L32 is the residue to look at first. It is a greasy leucine in a loop of the target, between a helix that ends in F29 and K30 and a strand that begins at T33. Around it lie the greasy I20 and L21, the aromatic Y13, and the charged E10, R14, E15, K30, D31 and R79.

The target is bacterial ribosome-binding factor A, which helps the small ribosomal subunit mature. The binder is a nanobody, a single antibody domain that reaches its target mainly through three loops, CDR1 to CDR3. Residues are numbered straight along each chain. The structures here are predicted by computer and the outcomes are judged from the modelled interface, so nothing has been measured.

Target sequence: MNQRNHRLSELIYREIGSIILTEMRDPRFKDLTITGVKLNDDLSYAKVYFTIPDHTKIKETAKALNHAQGFFRSKIGERIDIKYIPQIKFYFDESQQNADKIEQIFREIHSEKLNS
Starting nanobody: EVQLQASGGGFVQPGGSLRLSCAASGYTSGIIAIGWFRQAPGKEREFVSAIVLSVGDTTYYADSVKGRFTISRDNSKNTVYLQMNSLRAEDTATYYCAPTNRVGNIRRVSAYAYWGQGTQVTVSS

Modelled complex:
Amino acid sequence: MNQRNHRLSELIYREIGSIILTEMRDPRFKDLTITGVKLNDDLSYAKVYFTIPDHTKIKETAKALNHAQGFFRSKIGERIDIKYIPQIKFYFDESQQNADKIEQIFREIHSEKLNS
Amino acid sequence: EVQLQASGGGFVQPGGSLRLSCAASGYTSGIIAIGWFRQAPGKEREFVSAIVLSVGDTTYYADSVKGRFTISRDNSKNTVYLQMNSLRAEDTATYYCAPTNRVGNIRRVSAYAYWGQGTQVTVSS
């Protein structure tokens, strides 16, 4: 396990969340959740995963986040003491979608028992 | 798999102080902020304070507690505290802490999906 890779991804995760929460007022981000950050081996590239409740807005939200890539890199450079700021790209987190589906199925089973 | 445990409640006279703790069994990189909420019987759960877990630890307070309550975290960053000073009868409630990775309005109850057991604060004359 690369401790430096894990520390940097954790720092980027927290600062990306903080930047969106405290410095951005875009209504497309009001229900956004940052679910993880994954760095490549040479620490030049960070994949930032997100989810939103309204799945019809995934493409528009991803586009807005990625259009602001330079803003995020600039703010990270101000906040984290690192020599090279990685490239940043935002992706929808499909793993959360799968967990929600399983939870929904369990709720439907319980509801049917109570109503019948 | 973060479990947050609120503790430190009790009985206190008006004007008194209490310090609440919100401890995680392993704070993880999956948490952006921790919020304190409170609920009196027959009332809705309401926002009290929040701390954003980032460089600088940005903090937020409900207007009703601003200047009296202080949210902070320890050097290990495993525990968040709510220092409550100048307590009033209207501060009587069950206090809850909850984590969020949602970057929207952290003052809203809907931003928090997982609630632990609360700790009772009773301010009695």

At the start, CDR1 lies near the target's Y13 and R14, CDR2 near S18 and E15, and CDR3 along L32 and the strand. Each variant changes the working design, which is replaced only when a variant beats it. Try to guess each outcome before you hear it.

### Variant 1: S54R

The first edit is S54->R, in CDR2, which puts a long, positively charged side chain where a small polar one sits. The binder's S54 hydrogen-bonds to the target's S18.

The modelled interaction gets weaker, and the starting design remains the working design. The model finds no position for R54 that it trusts, so there are no new contacts to read. Perhaps a long, charged side chain is simply too big for a spot that held a small serine.

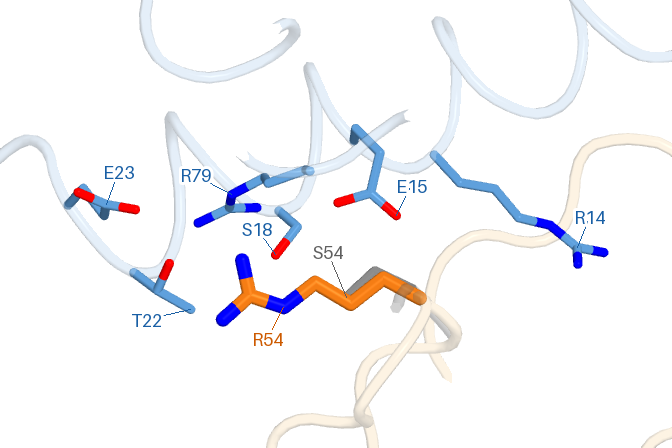
Close-up of S54->R laid onto the earlier pose, with the old side chain gray, the new one orange and target residues including R14, E15 and S18 blue. Here and below, any dashes link polar atoms that lie close in one sampled model; some don't hold up in repeat predictions, and the text doesn't count them.

### Variant 2: G104E

In CDR3, G104->E puts an acidic side chain where there was none. The binder's G104 lightly touches the target's L21, F29, K30 and L32.

This edit is predicted to destabilize the complex, so the working design stays put. E104 has no reliable modelled placement. K30 might have offered it a partner, but the likelier story is that there is little room here for a side chain of this size.

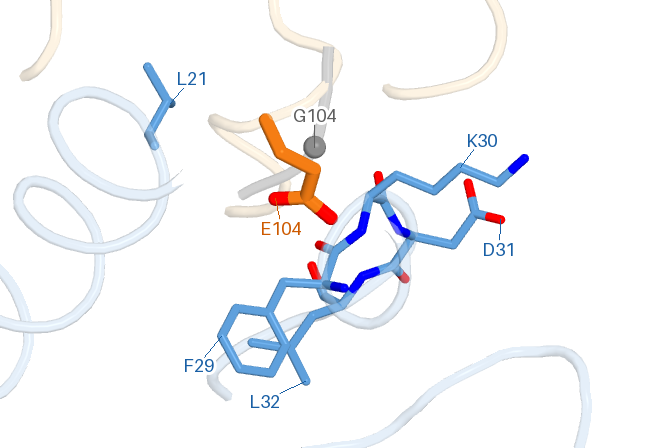
G104->E laid onto the earlier pose, beside the target's L21, F29, K30, D31 and L32.

### Variant 3: L53V

L53->V, in CDR2, trims one greasy side chain to a shorter one. The binder's L53 only grazes the target's R14.

Even so, the modelled interaction weakens, and the edit is not kept. V53 can't be placed with confidence. A shorter side chain may reach R14 less well, but so light a contact does not really explain the result.

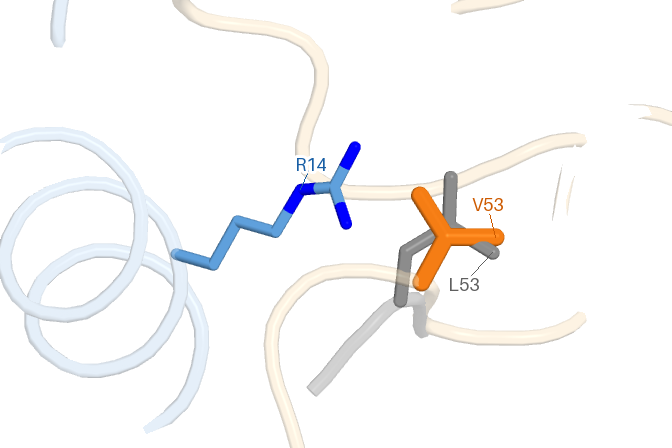
L53->V laid onto the earlier pose, near the target's R14.

### Variant 4: G30K

In CDR1, G30->K gives a bare position a long, positively charged side chain. The backbone of the binder's G30 hydrogen-bonds to the target's Y13.

This variant is predicted to stabilize the complex, and it becomes the working design. K30 keeps the backbone bond and now also rests its side chain against Y13. A long, positively charged chain can sit well against an aromatic ring, which is probably what helps.

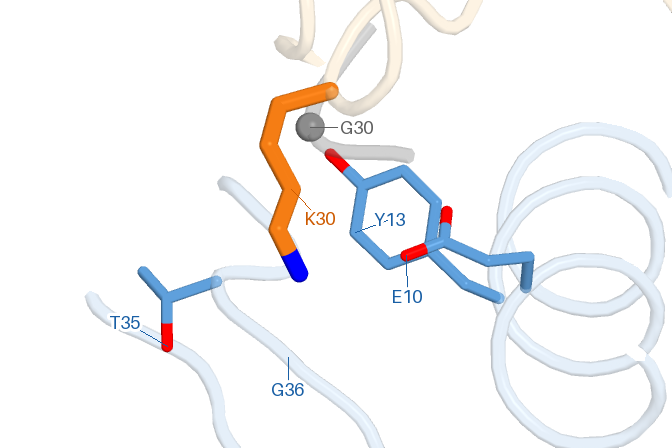
G30->K in close-up, with the target's E10, Y13, T35 and G36.

### Variant 5: S54G

Back to position 54 in CDR2, this time going smaller: S54->G. The serine still has its hydrogen bond to the target's S18, and glycine has no side chain to replace it.

The modelled interaction gets stronger, and S54->G joins G30->K in the working design. The bond to S18 is gone, and G54 makes only slight contact with the target's E15. Elsewhere, though, the binder's L53 now lies against R14 and its R102 against D31. The smaller residue may let its neighbors settle closer.

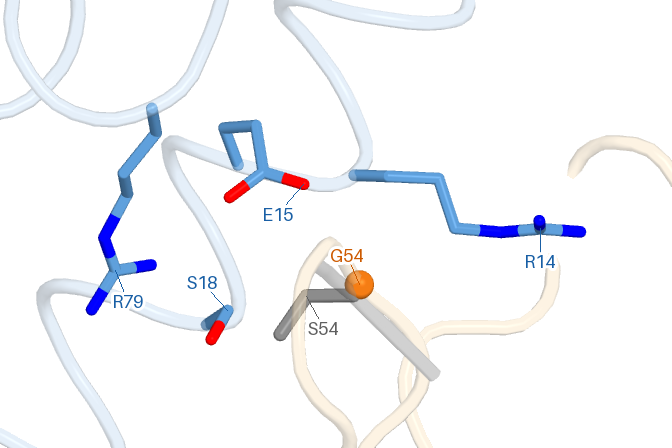
S54->G in close-up, with the target's R14, E15, S18 and R79.

### Variant 6: V103M

V103->M, in CDR3, swaps a compact greasy side chain for a longer one. The binder's V103 nestles against the target's G17, I20 and L32, and its backbone pairs with that of L32.

The prediction hardly moves, and the working design is unchanged. M103 keeps all of those contacts and adds L21, while the binder's G104 gains a backbone bond with K30. Against that, the binder's Y27 loses its hydrogen bond to E10, and R102 loses its contact and salt bridge with D31. Gains and losses may roughly cancel.

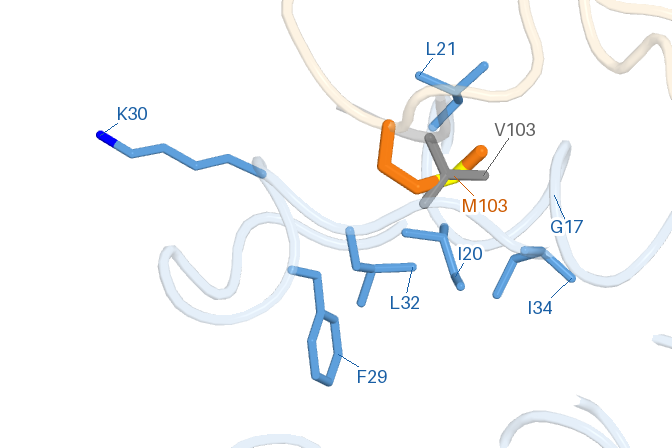
V103->M in close-up, among target residues including G17, I20, L21 and L32.

### Variant 7: I106V

Also in CDR3, I106->V removes a single carbon from a greasy side chain. The binder's I106 sits against the target's L21.

Small as it is, the edit is predicted to destabilize the complex, and it is dropped. V106 still meets L21, but the neighboring N105 loses its hydrogen bonds to D31 and to the backbone of K30. The shorter side chain probably fills the space beside L21 less well.

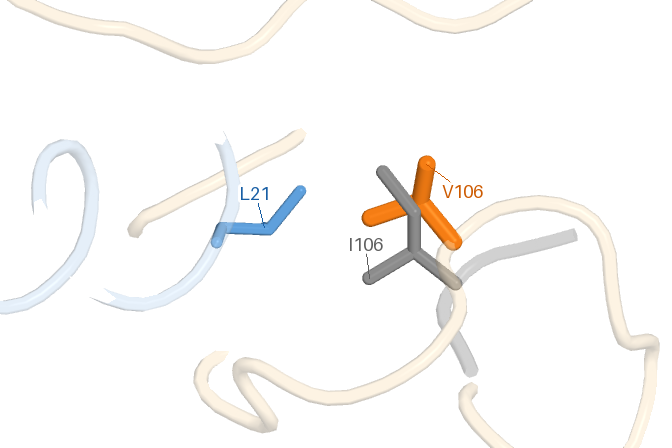
I106->V in close-up, facing the target's L21.

### Variant 8: G104A

Position 104 returns with the smallest possible addition, G104->A. The glycine still has only light contact with the target's L21, F29, K30 and L32.

The modelled interaction becomes much weaker, and the working design stands. A104 gets no trustworthy placement. With glutamate also disfavored here, size is the plausible common cause: even one extra carbon may be too much.

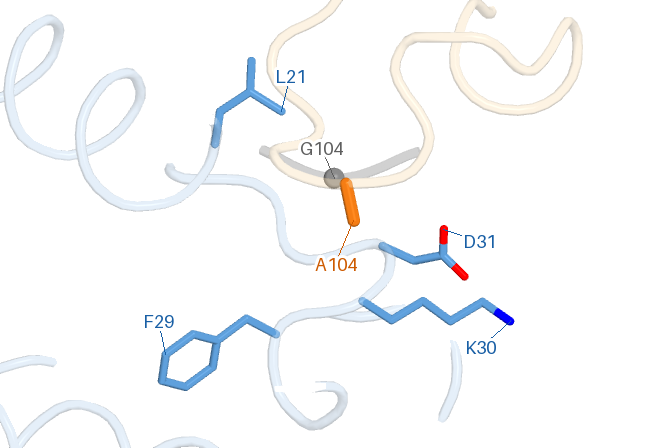
G104->A in close-up, near the target's L21, F29, K30 and D31.

### Variant 9: R102N

R102->N, in CDR3, replaces a long positive side chain with a short neutral one. The binder's R102 lies along the target's D31 and forms a salt bridge with it.

The edit is predicted to destabilize the complex strongly, so the arginine stays. The model is unsure where N102 goes. Asparagine has no charge with which to answer D31, which probably matters. It may not be the whole story, since V103->M lost the same salt bridge at almost no cost.

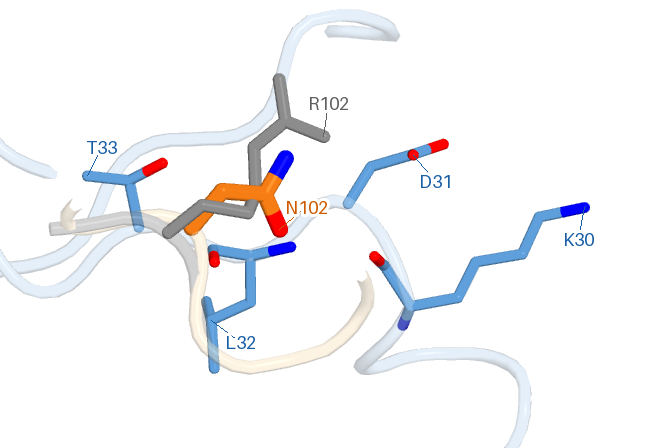
R102->N in close-up, with the target's K30, D31, L32 and T33.

### Variant 10: N101L

Next door in CDR3, N101->L trades a polar side chain for a greasy one. The binder's N101 rests on the target's T33, and its backbone pairs with that of I34.

The modelled interaction weakens sharply, and the edit is rejected. L101 only brushes Y13, L32 and T33, and the pairing with I34 disappears. The binder's Y27 and N105 lose their hydrogen bonds as well. A greasy side chain may suit the polar T33 poorly.

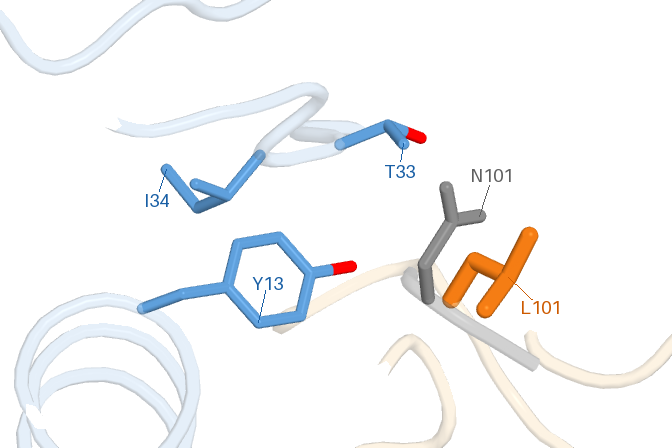
N101->L in close-up, with the target's Y13, T33 and I34.

### Variant 11: V55S

In CDR2, V55->S turns a greasy side chain into a small polar one. The binder's V55 leans on the target's E15, and its backbone hydrogen-bonds to the same residue.

This one is predicted to stabilize the complex, and it enters the working design beside G30->K and S54->G. S55 keeps the backbone bond, adds another hydrogen bond to E15, and touches R79. A polar side chain is likely a better match for two charged neighbors.

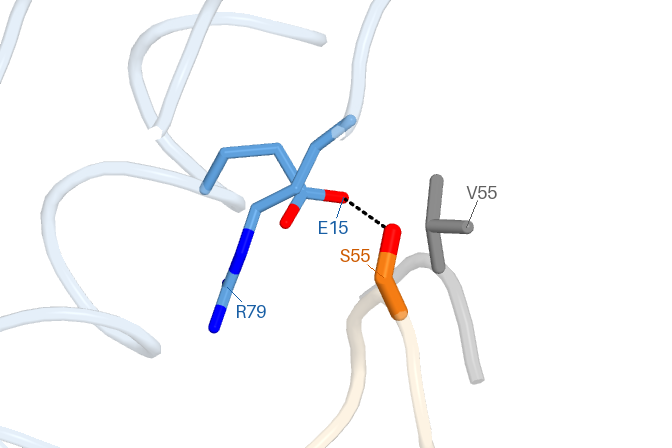
V55->S in close-up, between the target's E15 and R79.

### Variant 12: V103A

At position 103 in CDR3, the edit is now a cut, V103->A. The valine covers the target's G17, I20 and L32 and pairs with the backbone of L32.

The complex is predicted to be less stable, and valine is retained. A103 holds on to I20, L32 and the backbone pairing but loses G17. Alanine offers less greasy surface, which is the simplest explanation.

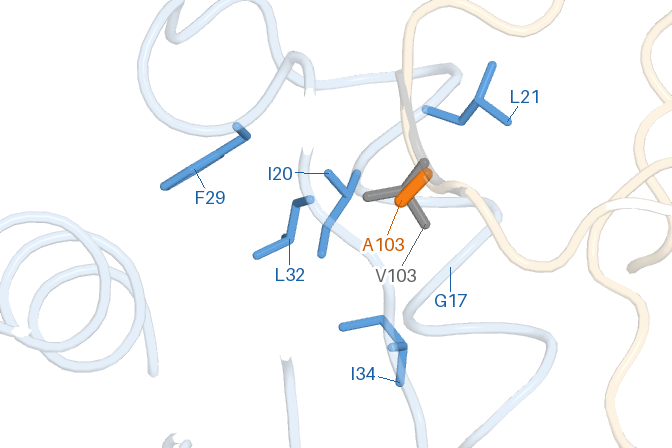
V103->A in close-up, among target residues including G17, I20 and L32.

### Variant 13: Y114H

Y114->H lies at the far end of CDR3. The binder's Y114 has no lasting contact with the target.

The modelled interaction stays about where it was, and the edit is not carried forward. H114 makes no lasting contact either, so the interface has little reason to respond.

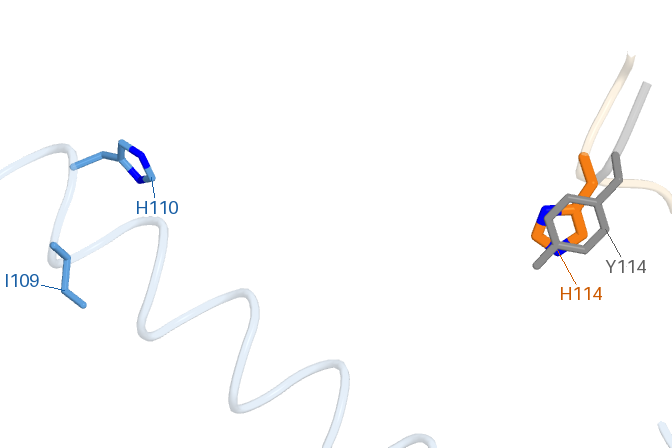
Y114->H in close-up, with the target's I109 and H110 drawn.

### Variant 14: I106T

I106->T, in CDR3, gives a side chain about the size of valine, but with a hydroxyl. The binder's I106 is still up against the target's L21.

The edit is predicted to destabilize the complex severely, and the working design holds. T106 does reach L21, but the binder's N105 loses its contact with K30 and its hydrogen bond to that residue's backbone. Valine was disfavored less strongly here, so polarity beside a leucine may add to the cost of lost size.

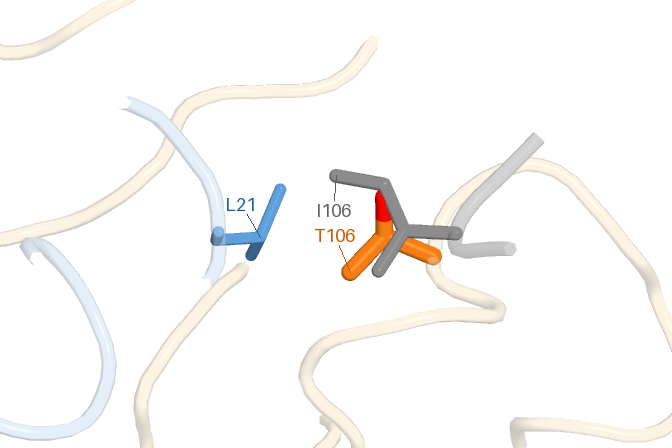
I106->T in close-up, facing the target's L21.

### Variant 15: V52R

In CDR2, V52->R puts a long charged side chain in a greasy spot. The binder's V52 fits against the target's S18, L21 and T22.

The modelled interaction becomes far weaker, and V52 remains. No dependable position emerges for R52. A charge is probably a poor companion for L21.

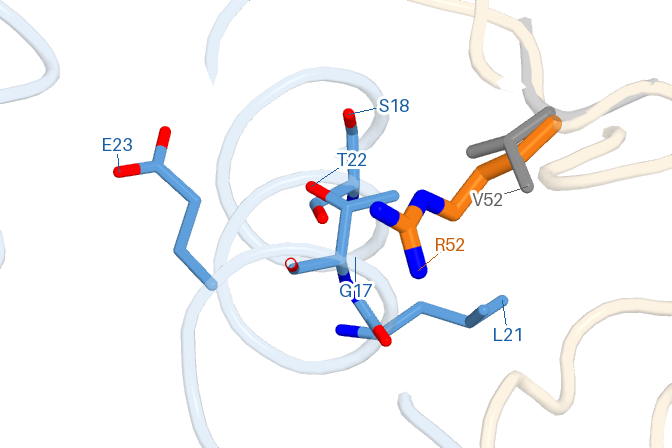
V52->R laid onto the earlier pose, with target residues including S18, L21 and T22.

### Variant 16: I32L

I32->L, in CDR1, keeps the same atoms and only moves the branch point. The binder's I32 sits against the target's Y13 and G17.

For so modest an edit, the predicted loss of stability is large, and isoleucine stays. L32 of the binder keeps both contacts and even adds R14. Meanwhile, the binder's R102 loses its contact with D31, and N105 its contact with K30. Side-chain shape may matter here, but these contacts do not account for the size of the drop.

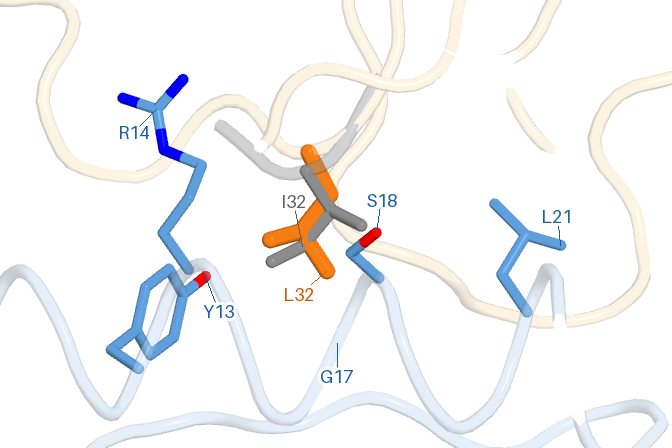
I32->L in close-up, with target residues including Y13, R14 and G17.

### Variant 17: R102G

R102->G, in CDR3, removes the arginine side chain altogether. In the working design, it still contacts the target's D31 and holds the salt bridge.

The complex is predicted to be much less stable, and the edit is refused. G102 makes only faint contact with L21, L32 and T33. As with asparagine, the positive charge facing D31 is gone, which is the likely reason.

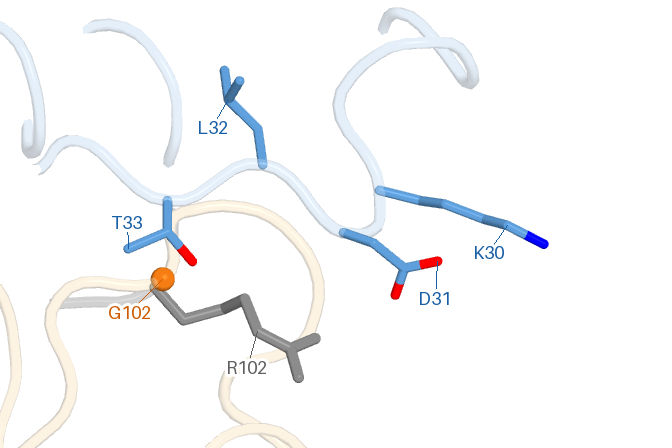
R102->G in close-up, with the target's K30, D31, L32 and T33.

### Where the design ends up

The best design overall is the one reached with V55->S, carrying G30->K/S54->G/V55->S. It is predicted to be far better than the start, though its modelled interface earns only moderate confidence.

Final nanobody: EVQLQASGGGFVQPGGSLRLSCAASGYTSKIIAIGWFRQAPGKEREFVSAIVLGSGDTTYYADSVKGRFTISRDNSKNTVYLQMNSLRAEDTATYYCAPTNRVGNIRRVSAYAYWGQGTQVTVSS

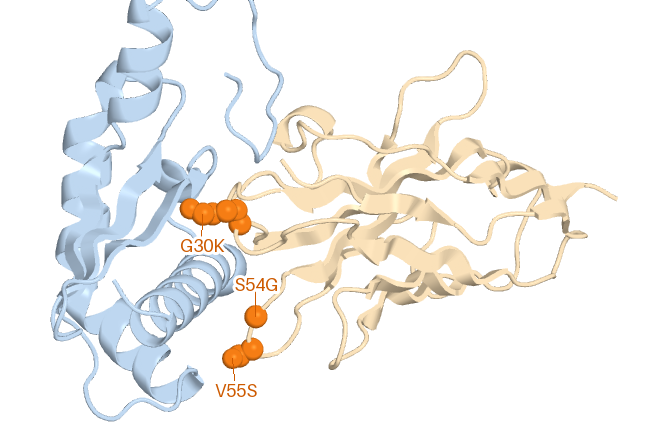
The whole final complex, with the target pale blue, the binder pale orange and the side chains that differ from the start shown as orange spheres.

### What this target wants from a binder

The predictions favor a greasy core framed by polar and charged contacts. Toward the target's G17, I20, L21 and L32, they favor valine at 52 and isoleucine at 106. At 103 valine and methionine do about equally well, while alanine is too small. Isoleucine is favored at 32, against Y13 and G17, for reasons that remain unclear.

Around that core, arginine at 102 suits D31, lysine at 30 suits Y13, and serine at 55 suits E15 and R79. Asparagine is preferred to leucine at 101, beside T33, and leucine to valine at 53, near R14.

Size matters most in two places. Position 104 favors glycine over both side chains tried, and position 54 favors glycine over serine, with arginine worse than serine.

So the things to avoid are charge at 52, polarity or lost bulk at 106, any added side chain at 104, and loss of the arginine at 102. These are modelled preferences, and whether any of these nanobodies really binds is still unknown.